The target is an ImmA/IrrE family metallo-endopeptidase from Eubacteriales, possibly just one domain of the protein. Its site is a helical surface where leucines and methionines lie among charged side chains.

Target sequence: MSLCEVVEKDSVIAELVDLGKRKDLEIIIKPFKSRARGLMVGKTIAIRKGLSIEEMRYTLAHEMAHAYLHSDKGNTIFSEKHSEYEEQADRAAMMLLDLLEKKKALN

Our starting binder is a nanobody of 119 residues: EVQLVESGGGVVQPGGSLRLSCAASGSIPSLYAMAWYRQAPGKQRELVALISASGNTYSADSVKGRFTISRVNAKDTVYLQMNSLRPEDTALYYCYMLYIASGRLLEYWGQGTLVTVSS

Numbering runs sequentially along each chain, without an antibody numbering scheme. Every structure and binding effect here is computed and would need confirming by experiment.

At the start, the binder's CDR1 rests on target K102, K103 and L106. CDR2 covers target R91, M94 and M95 and hydrogen-bonds to D98, while CDR3 lies against target L19, Y68, L96, L99 and L100. All substitutions are in the binder, and each variant is compared with the reference, the best design so far.

Q: Would L98E with E107L hurt how this binder sticks to the target?

A: Yes, it's predicted to hurt badly. In the reference, CDR3's L98 leans on target L99, while E107 only grazes target Y68 and L69. The variant cannot be placed reliably. A charge against a leucine is a plausible cause, though the two substitutions are not separated.

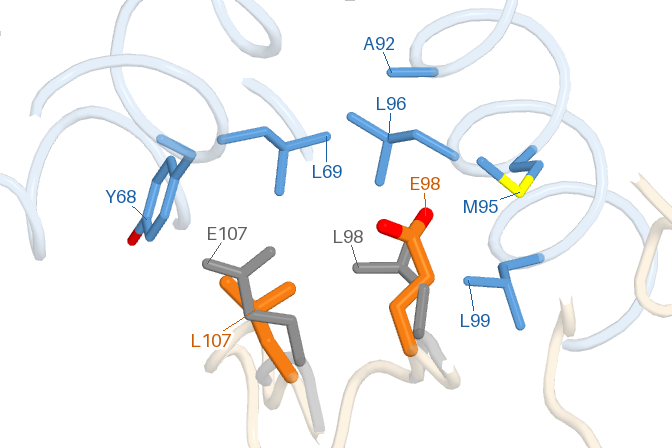
L98E and E107L laid onto the earlier pose near target Y68, L69 and L99, with old side chains gray, new ones orange and target residues blue. Dashes in these pictures mark polar contacts in a single prediction; some don't hold up in repeat predictions, and the text doesn't count them.

Q: Does Y96R strengthen or weaken the complex?

A: It is predicted to weaken it greatly. CDR3's Y96 only brushes target L69 and M95, yet arginine here leaves no dependable binding arrangement. So light a contact hardly explains the loss; perhaps the charge suits these nonpolar neighbours poorly, or the ring supports the nanobody itself.

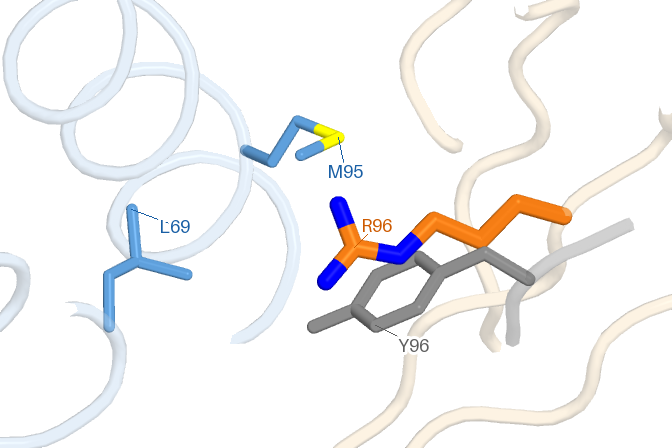
Y96R beside target L69 and M95.

Q: Is the variant with Y32R, L98S and L105G a stronger binder?

A: No, it is expected to be far weaker, and its position on the target is uncertain. Binder Y32 skims target L99, L98 presses against it, and L105 meets target Y68 and L96. Removing both leucines probably strips away much of CDR3's hydrophobic grip.

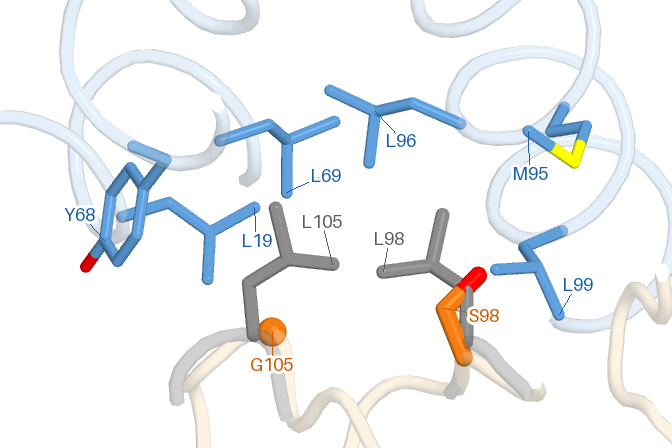
L98S and L105G laid onto the earlier pose, facing target Y68, L96 and L99.

Q: How would you characterise the impact of I100L on the bound state?

A: The modelled bound state is essentially unaltered. CDR3's isoleucine sits against target L19 and L100; leucine keeps both and also reaches target L99. Either isomer seems to suit this greasy patch, and the reference keeps I100.

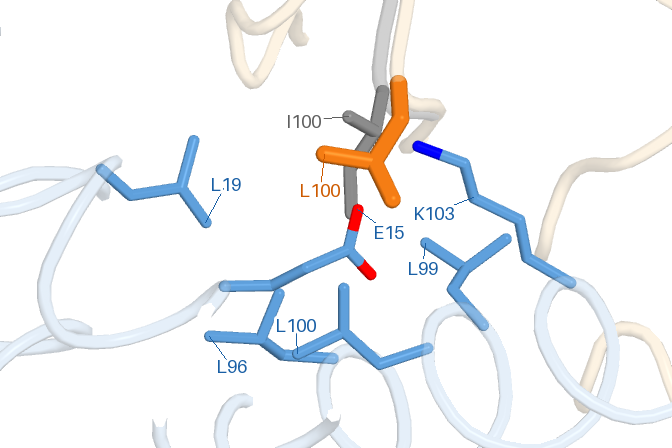
I100L among target L19, L99 and L100.

Q: Would S54L, T57I and G103Y together hurt binding?

A: Yes, the predicted damage is large, and no credible complex emerges. CDR2's S54 hydrogen-bonds to target D98 through both backbone and side chain, and leucine has no hydroxyl to offer. That is one suspect, since binder T57 makes no lasting contact and G103 only skirts target L19 and R22, though a bulky tyrosine could also disturb CDR3.

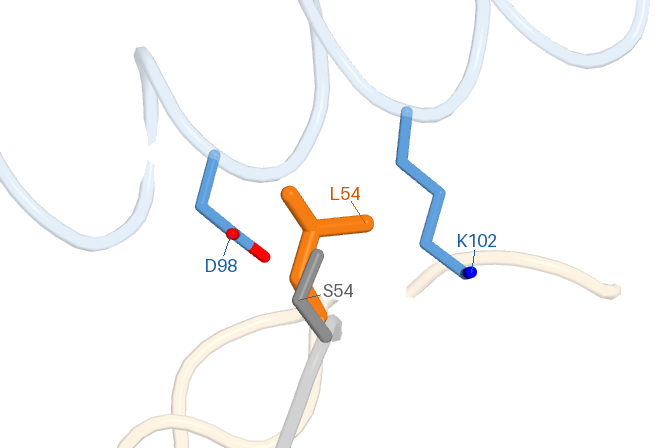
S54L laid onto the earlier pose near target D98 and K102.

Q: Do Y96I, L98P and S102L strengthen or weaken the complex?

A: They weaken it sharply in the prediction, leaving its geometry unresolved. The binder gives up Y96 near target L69 and M95, L98 against target L99, and S102 at the fringe of target R22. Proline may distort CDR3, but any of the three could contribute.

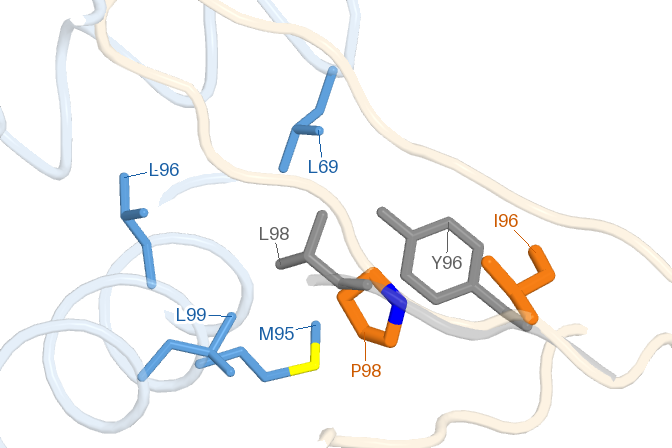
L98P and Y96I laid onto the earlier pose beside target L69, M95 and L99.

Q: Is the S52T variant a stronger binder?

A: Yes, it is predicted to be stronger. CDR2's serine touches and hydrogen-bonds to target D98. Threonine does the same and adds contact with target M94, which binder Y58 now meets too. The extra methyl group probably gains hydrophobic contact without sacrificing the hydroxyl. This variant becomes the reference.

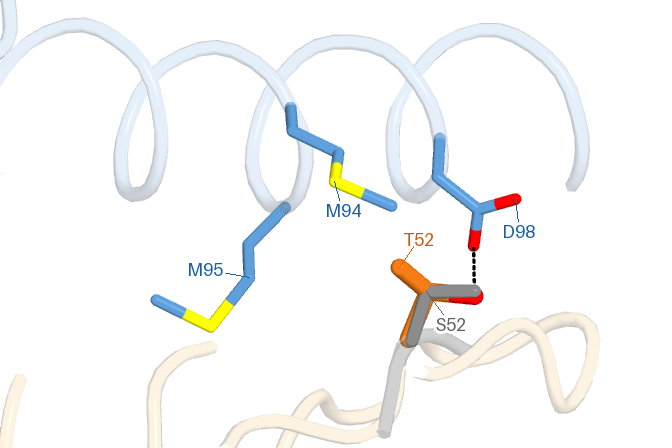
S52T beside target M94, M95 and D98.

Q: What do Y58W and L105W do to the bound state?

A: The computed bound state is stabilised. In CDR2, W58 trades tyrosine's hydrogen bond to target E87 for packing against it, keeps target R91 and loses M94. In CDR3, W105 retains target Y68 and L96 and extends to A65 and L69. Binder T52 also gains target M95, and I100 gains target L96, although binder E46 comes near the like-charged target E84.

The broad rings plausibly cover the surface better, but we cannot divide the credit. Both enter the reference.

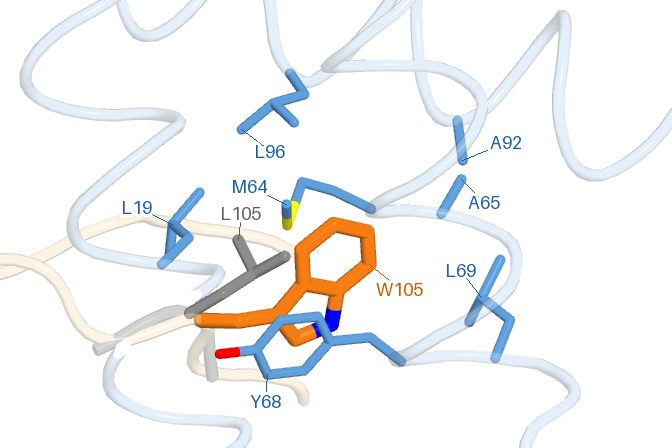
L105W against target A65, Y68, L69 and L96.

Q: Would L50F with L98I hurt binding?

A: Yes, it's predicted to hurt a great deal. Binder F50 still meets target R91, M94 and M95, and I98 still meets target L99. Nearby, however, binder T52 loses target M94 and W58 loses target E87, while W105 picks up target M64. The altered shapes may unsettle neighbouring packing, though these shifts explain so large a drop only in part.

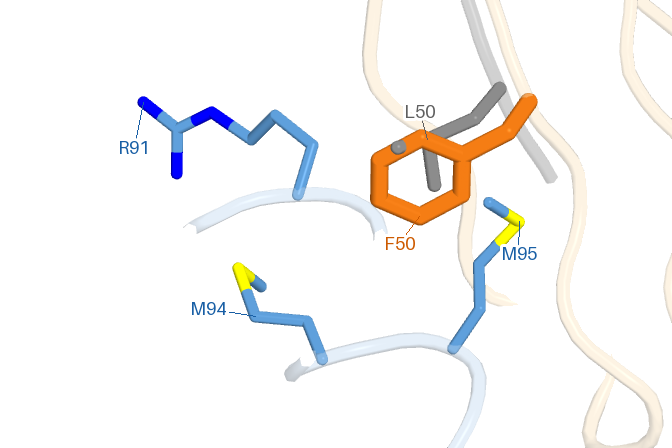
L50F against target R91, M94 and M95.

Q: Do Y32Q, T52I and A53E strengthen or weaken the complex?

A: They are expected to weaken it severely, with no trustworthy placement. Binder Y32 is marginal to target L99, but T52 nestles against target M94, M95 and D98, and A53's backbone hydrogen-bonds to that aspartate. Removing a hydroxyl and adding a negative charge there could both be costly.

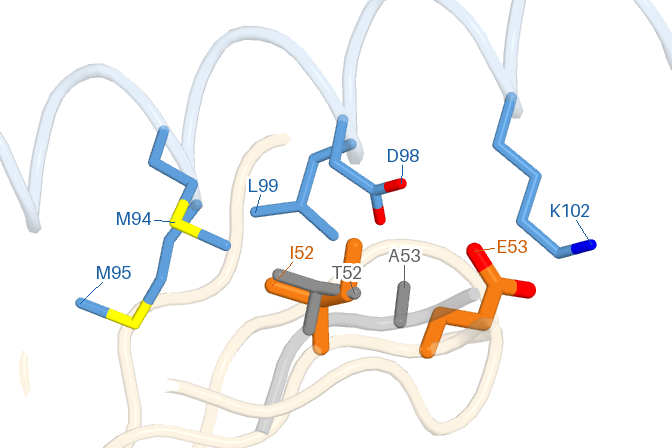
T52I and A53E laid onto the earlier pose near target M94, M95 and D98.

Q: Is the variant with S54T, Y96V and I100E a stronger binder?

A: No, it is predicted to be much weaker, and how it would sit is unclear. Threonine could in principle preserve S54's bonds to target D98, while valine removes the ring near target L69 and M95. I100E looks the harshest chemically, putting a charge among target L19, L96 and L100, but it is not tested alone.

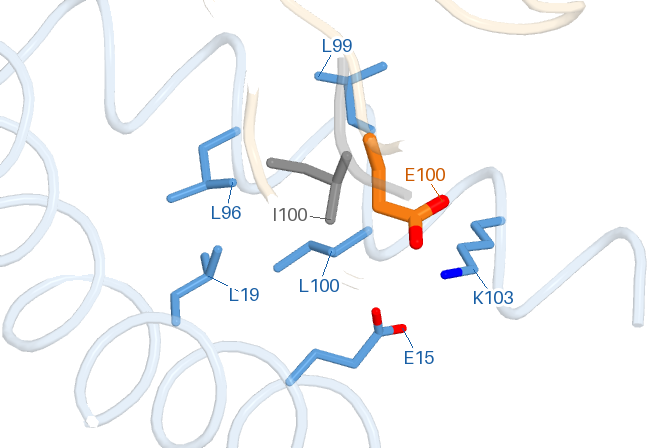
I100E laid onto the earlier pose among target L19, L96 and L100.

Q: How would you characterise the impact of Y99W with W105Y?

A: The modelled bound state is strongly destabilised. Binder position 99 only glances off target L99 with either ring. Y105 keeps target Y68 but lets go of A65, L69 and L96, and binder R104 loses target R22. This suggests that a smaller, more polar ring cannot replace tryptophan here.

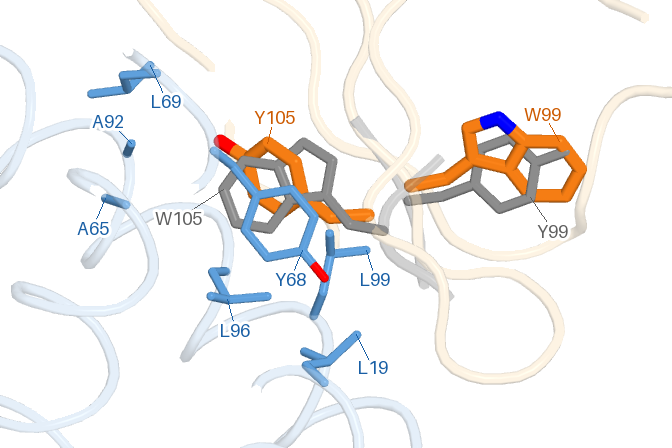
W105Y and Y99W with target A65, Y68, L69, L96 and L99.

Q: Would L31F with Y99R hurt binding?

A: No, the prediction shows no real effect. CDR1's F31 keeps leucine's contacts with target K102, K103 and L106 and adds target L99. Binder R99, like the tyrosine, scarcely meets that leucine, which may be why a charge is tolerated. The reference is unchanged.

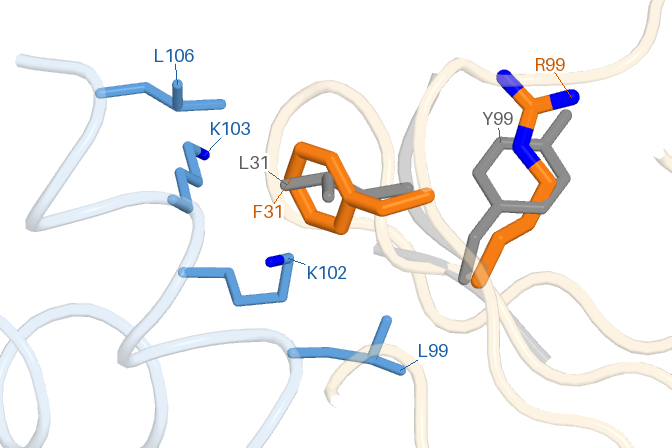
L31F and Y99R near target L99, K102, K103 and L106.

Q: Do G103R and R104E strengthen or weaken the complex?

A: They weaken it markedly, by prediction. Binder R103 forms a salt bridge with target D18, which glycine hardly reached, and E104 forms one with target R22, where arginine simply packed. Yet binder I100 loses target L100, and S102 loses the backbone hydrogen bond it makes to target R22 in the reference. The charge pairs may come at the price of a displaced loop.

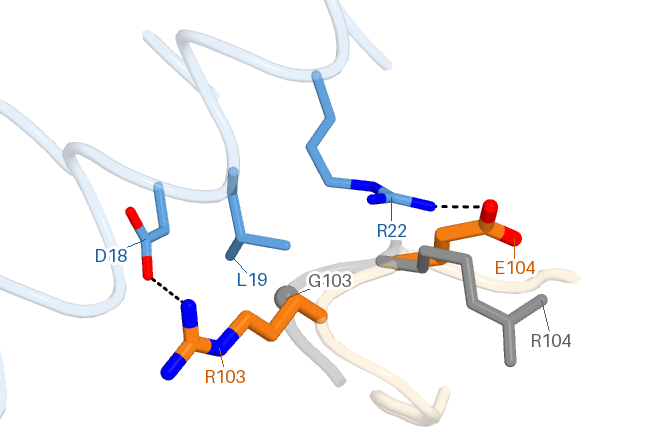
G103R and R104E facing target D18, L19 and R22.

Q: Is the variant with L31G, Y32L and S102T a stronger binder?

A: No, it is computed to be far weaker, and it binds in a different orientation. Binder G31 has none of leucine's hold on target K102, K103 and L106. Position 32 moves from target L99 to Y68 and L96, and position 102 leaves target R22 for the edge of L69 and D72. Losing the CDR1 anchor may let the nanobody shift.

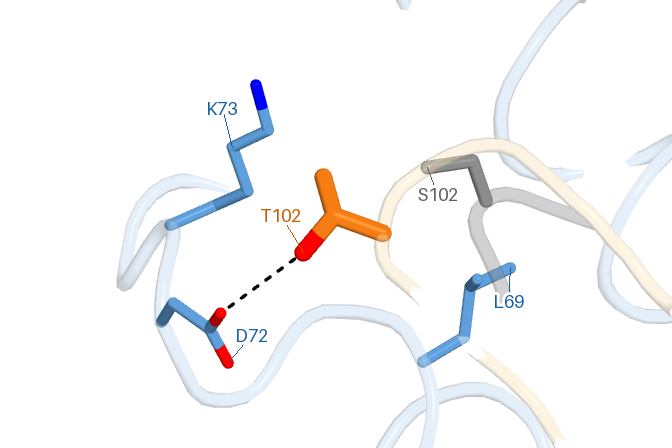
S102T near target L69, D72 and K73, with the old binder laid onto the new pose.

Q: What do W58Y, G103D and R104T do to the bound state?

A: The predicted bound state is heavily destabilised. Binder Y58 keeps target R91 but loses E87, T104 largely withdraws from target R22, and T52 loses target M95. Binder D103 meets target R22 and forms a salt bridge with target K103, but this and scattered hydrophobic gains evidently do not compensate.

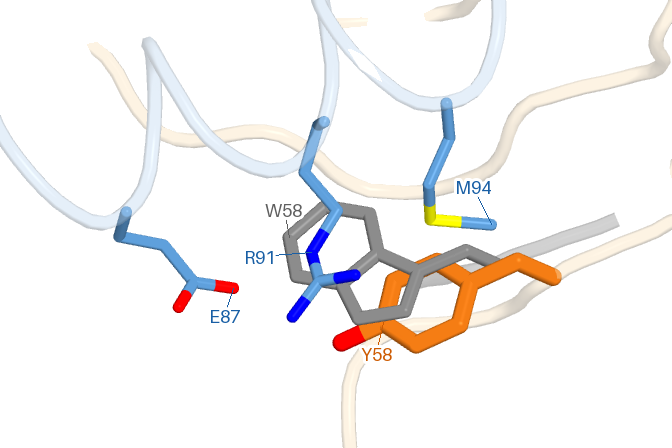
W58Y beside target E87, R91 and M94.

Q: Would S102D, G103S and E107D together hurt binding?

A: No, they should help, according to the prediction. Binder D102 keeps the backbone hydrogen bond to target R22, and D107 stays at the margin of target L69. S103 adds a hydrogen bond to target E15 and a backbone one to R22. A small polar side chain may secure the loop without crowding it, though serine's share is not isolated. This variant becomes the reference.

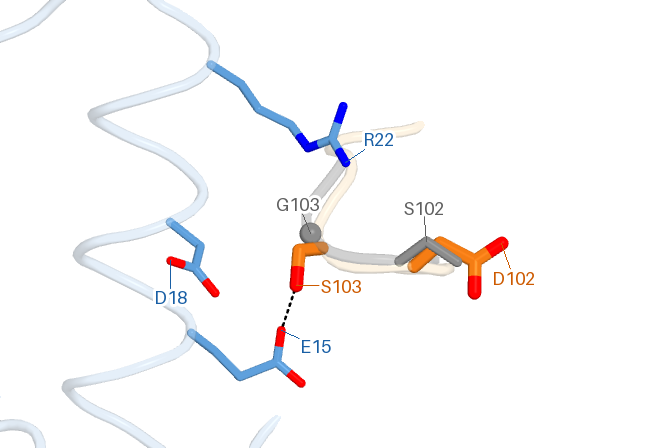
G103S and S102D near target E15, D18 and R22.

That reference is the best design overall. It carries S52T, Y58W, S102D, G103S, L105W and E107D, has a confidently modelled interface, and is predicted to bind far better than the start.

Final sequence: EVQLVESGGGVVQPGGSLRLSCAASGSIPSLYAMAWYRQAPGKQRELVALITASGNTWSADSVKGRFTISRVNAKDTVYLQMNSLRPEDTALYYCYMLYIADSRWLDYWGQGTLVTVSS

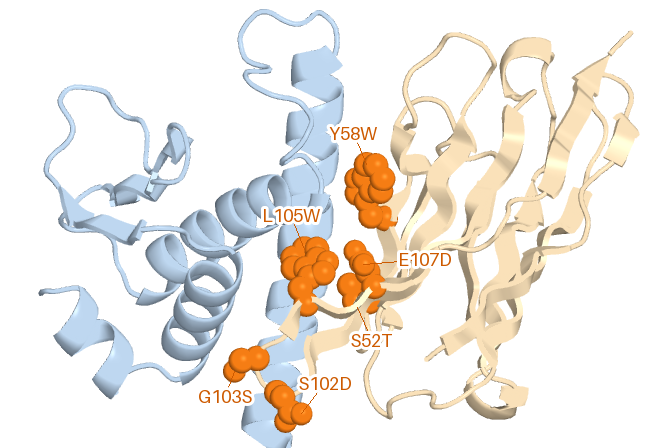
The whole final complex, with the target pale blue, the binder pale orange and side chains that differ from the start as orange spheres.

So what does this target want? The predictions favor hydrophobic CDR3 side chains over its leucine-rich centre: leucine at binder position 98, isoleucine or leucine at 100, tryptophan at 105, and tyrosine retained at 96. In CDR2 they favor L50 and W58 over target R91 and M94, with T52, A53 and S54 fitted around target D98. CDR1 appears to need leucine or phenylalanine at 31, and the best design meets target E15 and R22 with small polar residues at 102 and 103.

The predictions disfavor arginine at 96 and, with less certainty because the substitutions come in groups, charges at 98 or 100, acid beside target D98, and smaller side chains at 31 or 105. They also caution against adding salt bridges at the rim when existing packing and backbone hydrogen bonds are the price.